User: My starting design is an antibody Fv against a DUF6194 domain-containing protein. How does it sit?

Target: MNEESIRRFIASEFAGVDADIGSKEAGSPEIAWRDTFFIYDPQRNLEGSRRFPFATIVTKDYGDFDDKSNLNRPEVFRLNIGVSKETYRSLFPDEAEHDFTALDVLLPHPVYGPNHWVCVLNPSETTFEKLKPLLTEAYRIAVRRFESRASSRE

Starting design: VH: QVQLRESGPGLVKPSQTLSLTCTVSGDSIEYAVIYWNWIRQRPGRGLEWIGYILYDGSTDYNPSLRSRIAISLETAKNQLSLRLSSVSAADTAIYYCARAEIRLSRDDPGLSFRFWGQGTLVTVSS VL: DIQMTQSPSSLSASVGDRVTITCRASHNIYENLNWYQQKPGKAPKLLIYAASNLQSGVPSRFSGSGSRTDFTLTISSLQPEDFAAYYCQQGYSKRATFGQGTRLEIK

Co-folded model of the target and the binder:
């Protein structure tokens, strides 16, 4: 799977998703250029901190915070997915050490693992099929949060 | 509504250990990792980062102060602590605890200090 | 460590003036530069994050620009409440570093 095919899948499979790609034209910070932020924004009117992604594609290390995956390798990207606490614990029941540089391996997110994020570097088609249930769950979490905030507004 | 409050003695004698606590409250943010920090401001001087502690107990300190600093986190009490040993008049300052965040966001990719305590003055004098 | 050089160290200006404060990083920090305002006796307050984004509740007369190593805070028309100290801070590294500060005083 490449970045474009993942973006097309997510945007076509899940209603109301904004696949927001960082760029100079969009006014994004340079460090976020070419990165993708998948946001549930069905009316395309969310602003600022309310634009929370449920999944991202990142293509580079972020300072000394997010540098364990060695994303500065050519053609390497990381798909990140925000899952439930229950799903995260099912996937990673032990506090094992991980090789965060490994391609095509489901891993805890090296920074946001405590927030129940998981990741895969350069997923194969076979691995991506296994990620589809996780993407579906992340999407449903985002929809529930959006609907909860909408009903509590006013 | 994140709130931070520093507490500790306002006066410390030279060569003693300065000890401060910071009581923290407020919601975690699912898309942010929180770094709990100490920052000080000496009289007539700017802001000086002291160090941080992360949820897993890992720390890092300002190299100029490293040999004298210990930061710890008491998770059961929502408290972080600063100990600064062998103090002198040069350690007289307002001490802040601060919550820094790294957010998973296109528009905010770096570490920012979004929440600060009101600060506590510590005077080092005989 | 990443050093932050802020200038000027002090600035006198009148209400209604446009002022600029600059900050230079010793290393490429991309847009990971934040600006804080500190009034006397108060804690610092975040004004601008990621070089150019206004924090919620900050008046639109404040703006930030720059990338990589050179950054500017601009106040387009000074108000009486803007006389304060201003600090830049690099957010590229976990070892945060601040500029030396700029005191903005009434002329």
């Amino acid at each position: 799977m490449n970045e474009e095919s993942i973006r097309r899948f997510i945007a076509s499979e899940f209603a109301g998703v904004d696949a927001d790609i960082g760029s100079k034209e969009a006014g994004s910070p340079e460090i976020a250029w070419r990165d993708t932020f998948f946001i549930y924004d069905p009316q395309r009117n969310l602003e600022g901190s309310r634009r929370f992604p449920f999944a991202t594609i990142v293509t580079k290390d972020y300072g000394d915070f997010d540098d364990k995956s060695n994303l500065n390798r050519p053609e390497v990207f990381r798909l990140n997915i925000g899952v439930s606490k229950e799903t995260y614990r099912s996937l990673f029941p032990d506090e094992a050490e991980h090789d965060f540089t490994a391609l095509d391996v489901l891993l805890p997110h090296p920074v946001y693992g405590p927030n129940h994020w998981v990741c895969v570097l350069n997923p194969s088609e076979t691995t991506f099929e296994k990620l589809k249930p996780l993407l579906t769950e992340a999407y449903r979490i985002a929809v529930r949060r959006f609907e909860s905030r909408a009903s509590s507004r006013e | 509504q994140v709130q931070l409050r520093e507490s500790g003695p306002g006066l410390v004698k030279p060569s003693q250990t300065l000890s401060l606590t910071c009581t923290v409250s407020g919601d975690s943010i699912e898309y942010a990792v929180i770094y709990w920090n100490w920052i000080r401001q000496r009289p007539g001087r700017g802001l000086e980062w002291i160090g941080y502690i992360l949820y897993d107990g890992s720390t890092d300190y300002n190299p100029s102060l490293r040999s004298r600093i210990a930061i710890s986190l008491e998770t059961a009490k929502n408290q972080l602590s600063l100990r600064l040993s062998s103090v002198s008049a040069a350690d007289t300052a307002i001490y802040y605890c601060a919550r820094a965040e790294i957010r998973l966001s296109r528009d905010d990719p770096g570490l920012s200090f979004r929440f600060w305590g009101q600060g506590t003055l510590v005077t080092v004098s005989s | 460590d990443i050093q932050m050089t802020q200038s000027p160290s002090s600035l006198s200006a009148s209400v209604g003036d446009r002022v600029t404060i600059t900050c230079r990083a010793s290393h490429n920090i991309y847009e990971n530069l934040n600006w804080y305002q500190q009034k006397p006796g108060k804690a610092p307050k975040l004004l601008i994050y990621a070089a150019s984004n206004l924090q919620s509740g900050v008046p639109s007369r404040f703006s930030g620009s720059g990338s990589r190593t050179d950054f500017t805070l601009t106040i387009s028309s000074l108000q009486p409440e803007d006389f304060a100290a201003y600090y830049c801070q690099q957010g590229y590294s976990k070892r945060a570093t601040f500029g030396q500060g700029t005191r903005l005083e009434i002329k």

Reply: Numbering is sequential along each chain; binder residues carry VH or VL, and unprefixed residues are the target's. CDR-H3 lies across the site, with VH L104 against Y112 and W117, VH R106 salt-bridged to D20, and VH P109 on I31 and Y62. CDR-H1 hydrogen-bonds to N115 through its backbone, while VL meets E30, I31 and the loop around D64. All structures and binding changes here are computed predictions, not measurements.

User: What does VH R103→Y do?

Reply: It is expected to hurt badly. The arginine only brushes S49 and Y112. Tyrosine adds a backbone hydrogen bond to Y112, but VH L104 loses its packing on P53, and VH R106 its packing on D20, suggesting that the ring unsettles CDR-H3.

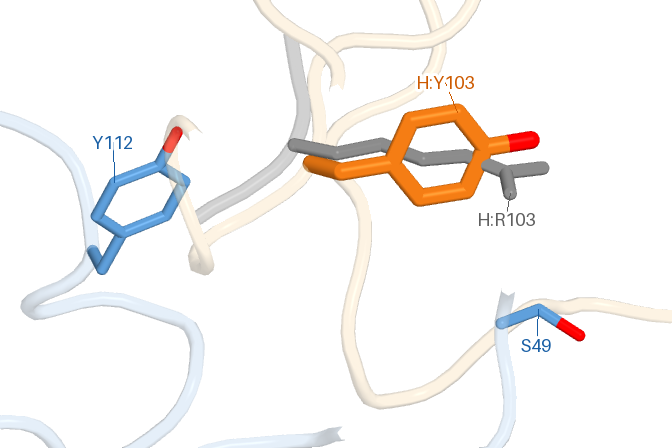
VH R103→Y near S49 and Y112, with the old side chain gray, the new one orange and target residues blue. Throughout, dashed lines are the polar contacts of just the one model drawn; the text counts only contacts that most of the models share.

User: And VH I29→L with VH Y31→V?

Reply: The pair comes out about neutral. VH position 29 loses its backbone hydrogen bond to N115, while the valine keeps the tyrosine's contact with F52 and also meets N115, perhaps compensating within CDR-H1.

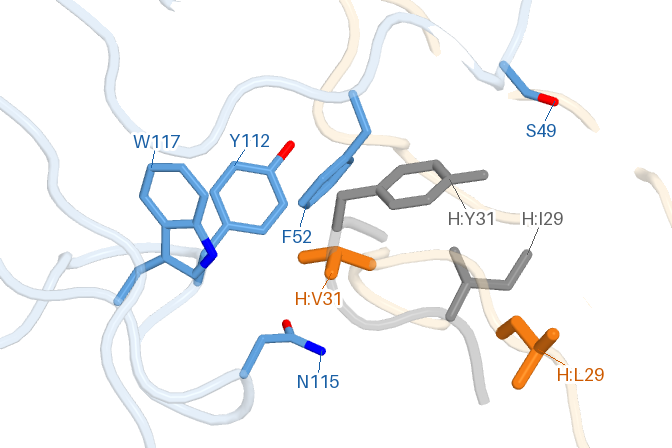
VH I29→L and VH Y31→V, with F52 and N115.

User: What about VH R106→Y?

Reply: The calculation disfavors it. Tyrosine still lies against D20, S28 and F37, and hydrogen-bonds to S28, but gives up G22 and the salt bridge to D20. A neutral ring probably cannot replace that charge pairing.

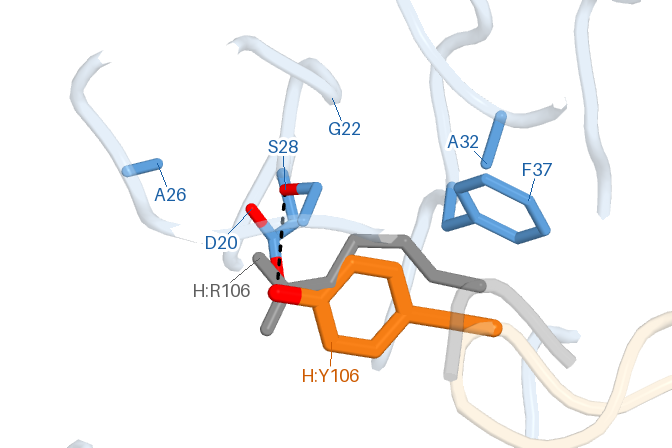
VH R106→Y among D20, G22, S28 and F37.

User: How does VL Y30→H with VL S93→K fare?

Reply: This candidate is strongly disfavored. The tyrosine rests on E30 and I31, and the serine hydrogen-bonds to D64. With both replaced, the antibody has no reliable predicted placement, so the new contacts are unknown.

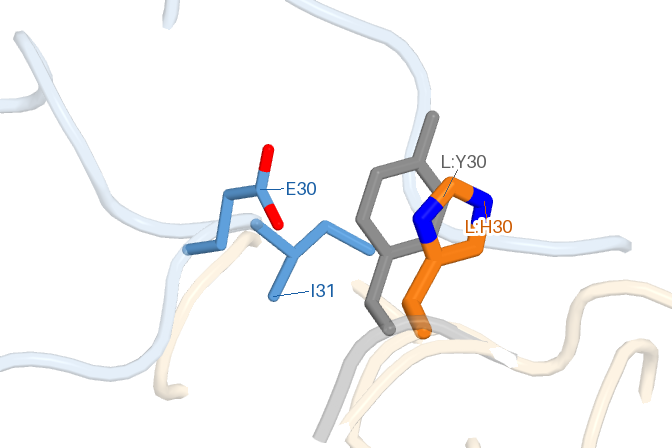
VL Y30→H beside E30 and I31, overlaid on the earlier pose.

User: What happens with VH S105→R?

Reply: It is expected to hurt considerably. Serine only grazes F37, yet with arginine the complex cannot be modelled confidently. A lightly engaged position is not necessarily free to change.

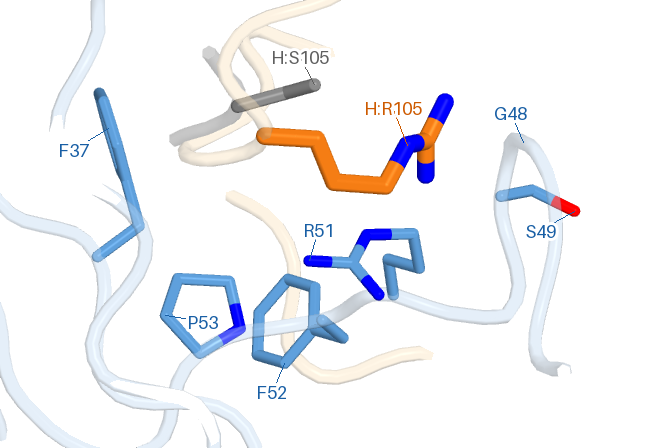
VH S105→R, with F37, S49 and R51.

User: And VL S93→L?

Reply: The calculation heavily disfavors it. Leucine's side chain cannot make the serine's hydrogen bond to D64. That is a plausible cause, though the candidate's pose is too uncertain to confirm it.

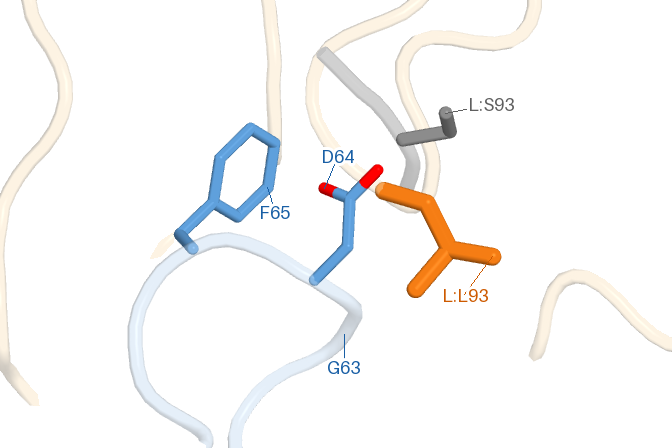
VL S93→L near G63, D64 and F65, overlaid on the earlier pose.

User: What about its neighbor, VL K94→M?

Reply: Little change is expected. Methionine loses packing on D64 but keeps the backbone hydrogen bond to it and the contact with F65, so the lysine's charge seems dispensable.

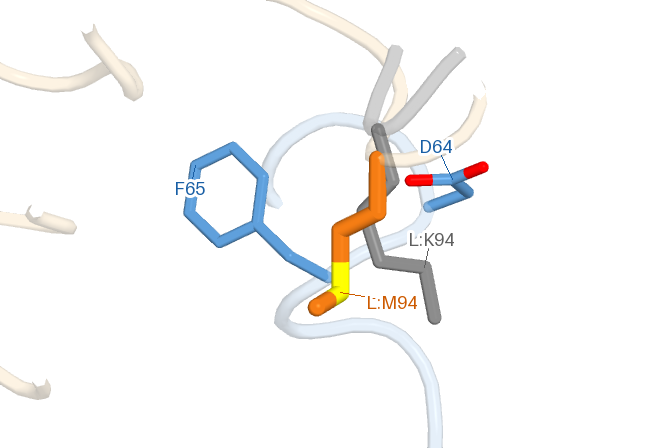
VL K94→M beside D64 and F65.

User: How about VH D107→Q with VL Y92→I?

Reply: Together they are expected to hurt. The aspartate hardly reaches P29, whereas glutamine hydrogen-bonds to D20 and lies on F37; the VL side chain trades G63 for Y62. The pose shifts, and VH R106 pairs with D35 instead of D20, possibly a poorer arrangement.

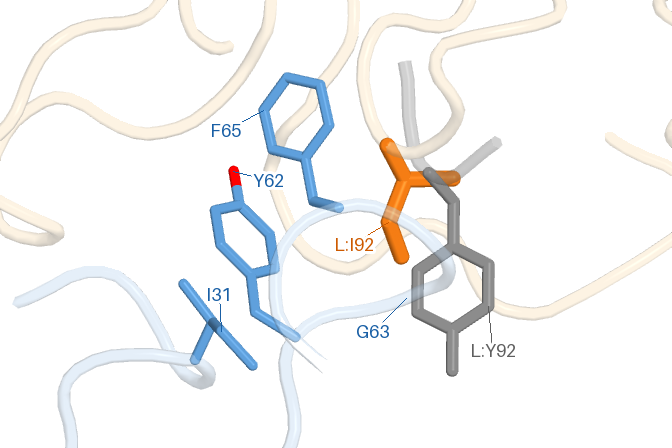
VL Y92→I, with Y62 and G63.

User: What does VH S105→M do?

Reply: It leaves predicted binding about level. Methionine exchanges a faint touch on F37 for packing against S49, with no evident benefit. The starting design remains the current lead.

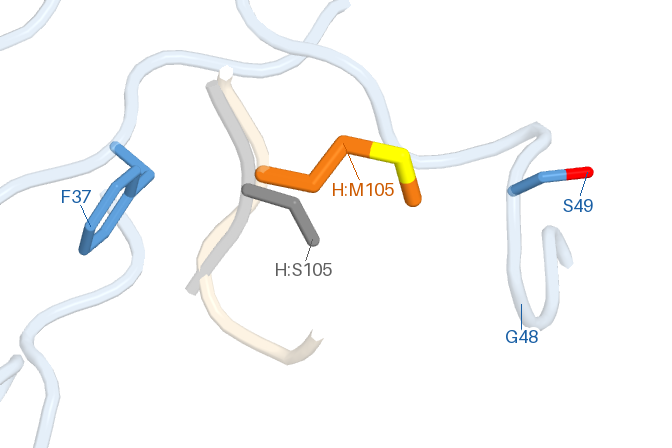
VH S105→M near F37, G48 and S49.

User: And VH I102→T with VH L104→Q?

Reply: The calculation favors this candidate, which becomes the current lead. Threonine keeps the isoleucine's contact with F65 and adds a hydrogen bond to Y112. Glutamine stays against Y112 and W117, though the leucine's P53 contact and backbone bond to Y112 disappear. Polar groups may suit these aromatics, which have polar atoms of their own, but neither edit can be credited alone.

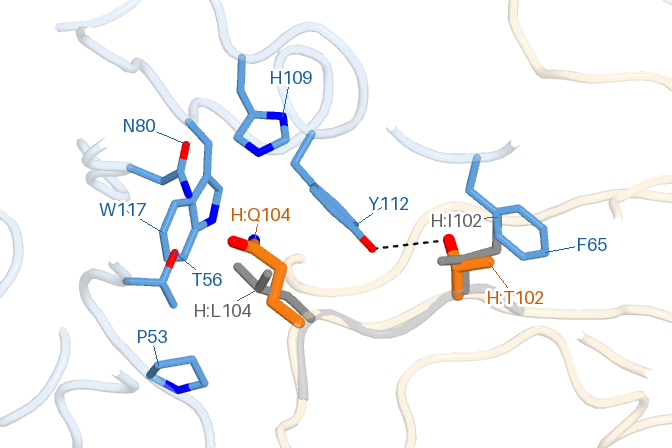
VH I102→T and VH L104→Q among P53, F65, Y112 and W117.

User: From there, what about VH R103→Y with VH P109→L?

Reply: That combination is expected to hurt greatly. In the current lead, the arginine is peripheral while the proline sits on P29, I31 and Y62. No trustworthy pose emerges for the candidate, so contacts cannot explain the drop.

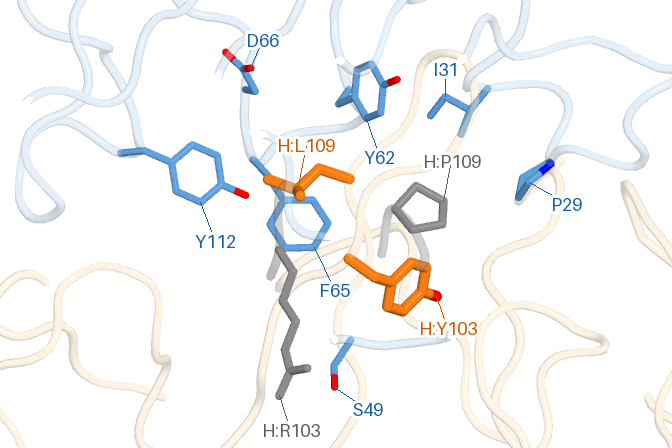
VH R103→Y and VH P109→L with P29, I31, Y62 and Y112, overlaid on the earlier pose.

User: How does VH S105→R with VH R106→I fare?

Reply: It is strongly disfavored. The new arginine reaches G48 and S49, hydrogen-bonding to the G48 backbone. Isoleucine still touches S28 and F37 but loses the D20 salt bridge and a hydrogen bond to S28. Moving the charge one position along apparently does not replace them.

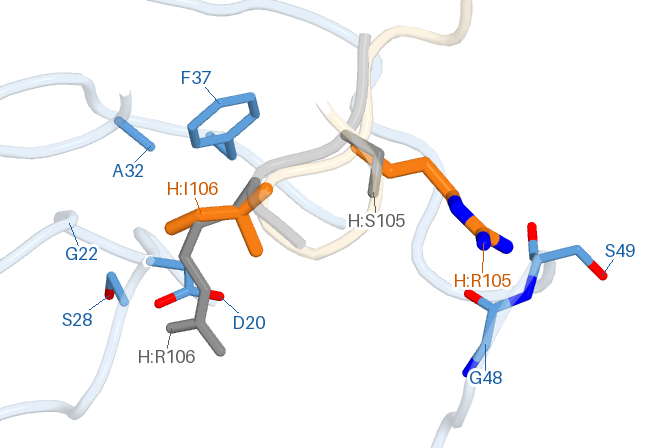
VH S105→R and VH R106→I, with D20, S28, F37 and G48.

User: And VH R103→Y with VH S105→R?

Reply: The calculation disfavors the pair. Tyrosine finds F52, the new arginine skims F37 as serine does, and VH Q104 gains a hydrogen bond to T56. These added contacts do not account for the result.

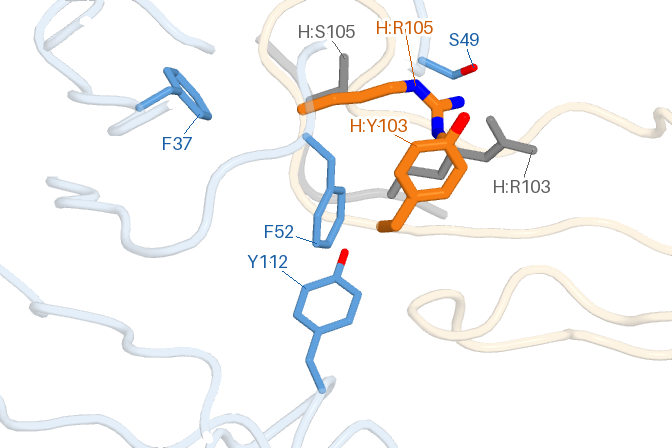
VH R103→Y and VH S105→R near F37, F52 and Y112.

User: What about VH S105→R alone, on the current lead?

Reply: It is expected to hurt here too. Unlike serine, arginine makes extensive contacts, including salt bridges to D35 and D66. However, it approaches the positive K60 and R78, while VH R106 nears R51 and VH P109 loses Y62. Repulsion and disturbed neighbors may outweigh the gains.

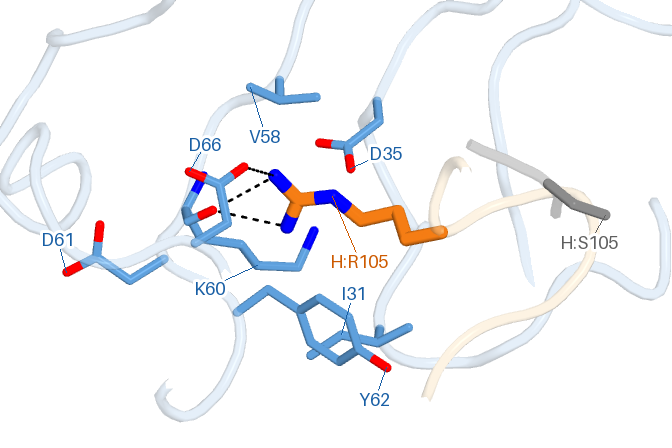
VH S105→R among D35, K60, Y62 and D66, with the old binder overlaid on the new pose.

User: What does VH I29→D do?

Reply: This edit is expected to help, and it joins the current lead. Both side chains make only glancing contact with N115. Elsewhere, VH Y31 gains packing on R145 and VH L111 loses F65. An acidic CDR-H1 might suit the helix bearing R145 and R149, but no direct contact explains the gain.

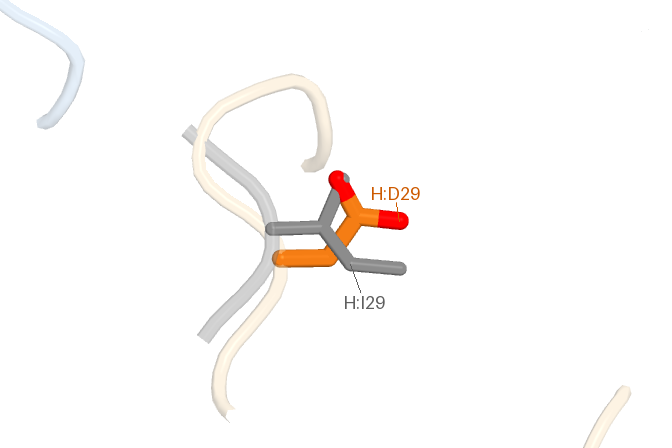
VH I29→D, with no target residue close enough to draw.

User: And VL Y92→F?

Reply: The prediction is essentially unchanged, and the current lead stays. Either ring rests on G63, so the hydroxyl appears to contribute little.

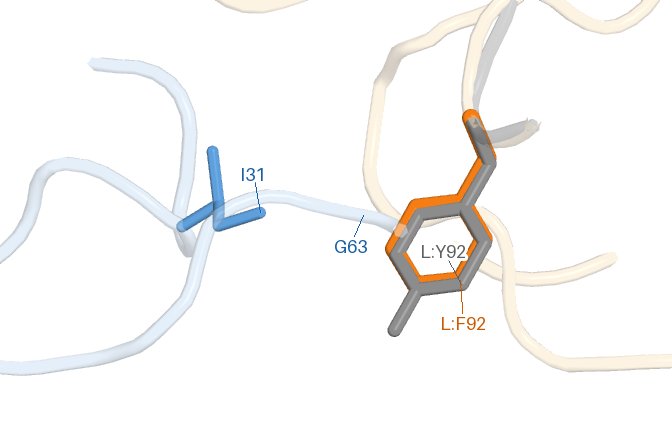
VL Y92→F beside I31 and G63.

User: How about VH P109→L with VL Y92→L?

Reply: The pair is favored, and both edits are carried forward. VH L109 keeps I31 and Y62 while trading P29 for A32, and VL L92 stays on G63. VH L111 regains F65, VH T102 shifts its packing from F65 to Y112, and VH R106 loses packing on D20 but keeps the salt bridge. Leucine may fit the nonpolar patch around I31 well, but it also appears in the strongly disfavored candidate with VH R103→Y, so its own contribution is unresolved.

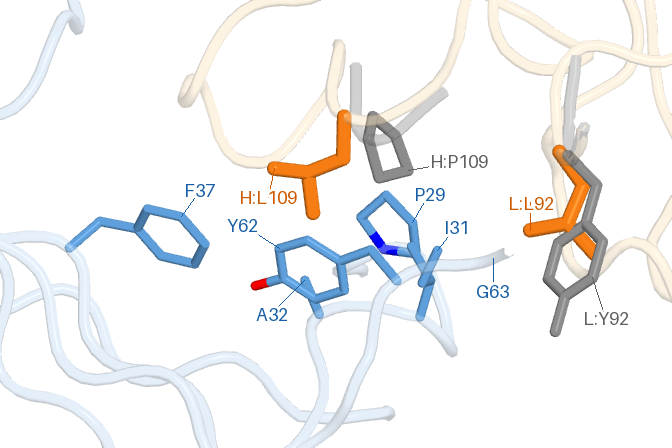
VH P109→L and VL Y92→L, with I31, A32, Y62 and G63.

User: Which design is best overall, and what does this target want?

Reply: The calculation strongly favors the design carrying VH I29→D, VH I102→T, VH L104→Q, VH P109→L and VL Y92→L over the start.

Final design: VH: QVQLRESGPGLVKPSQTLSLTCTVSGDSDEYAVIYWNWIRQRPGRGLEWIGYILYDGSTDYNPSLRSRIAISLETAKNQLSLRLSSVSAADTAIYYCARAETRQSRDDLGLSFRFWGQGTLVTVSS VL: DIQMTQSPSSLSASVGDRVTITCRASHNIYENLNWYQQKPGKAPKLLIYAASNLQSGVPSRFSGSGSRTDFTLTISSLQPEDFAAYYCQQGLSKRATFGQGTRLEIK

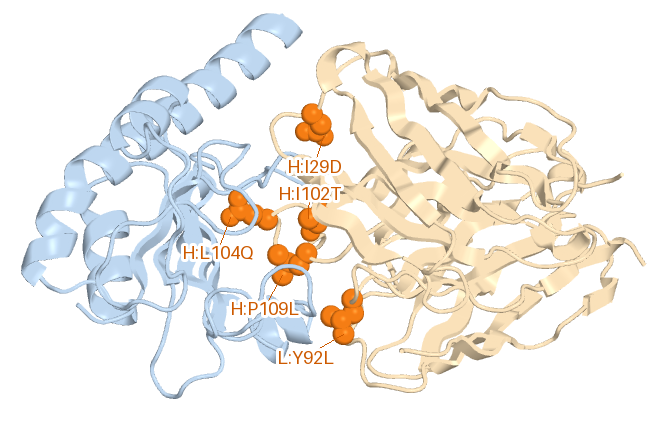
The whole final complex, with the target pale blue, the binder pale orange and side chains that differ from the start as orange spheres.

The predictions favor a CDR-H3 that combines charge, polarity and nonpolar packing: VH R106 paired with D20, the polar VH T102 and VH Q104 together at Y112 and W117, and VH L109 and VH L111 covering I31, Y62 and F65. In CDR-H1, they favor aspartate at VH position 29, alongside backbone bonds to N115 and the salt bridge from VH E30 to R145.

On VL, the favored design keeps a small hydrogen-bonding side chain, VL S93, at D64, with VL Y30 and VL R68 holding the target's E30. There is some latitude at VL positions 92 and 94, where phenylalanine and methionine, respectively, are tolerated.

The predictions argue against removing the charge of VH R106, enlarging VL S93, or introducing VH Y103 or VH R105, even when the new side chain adds contacts.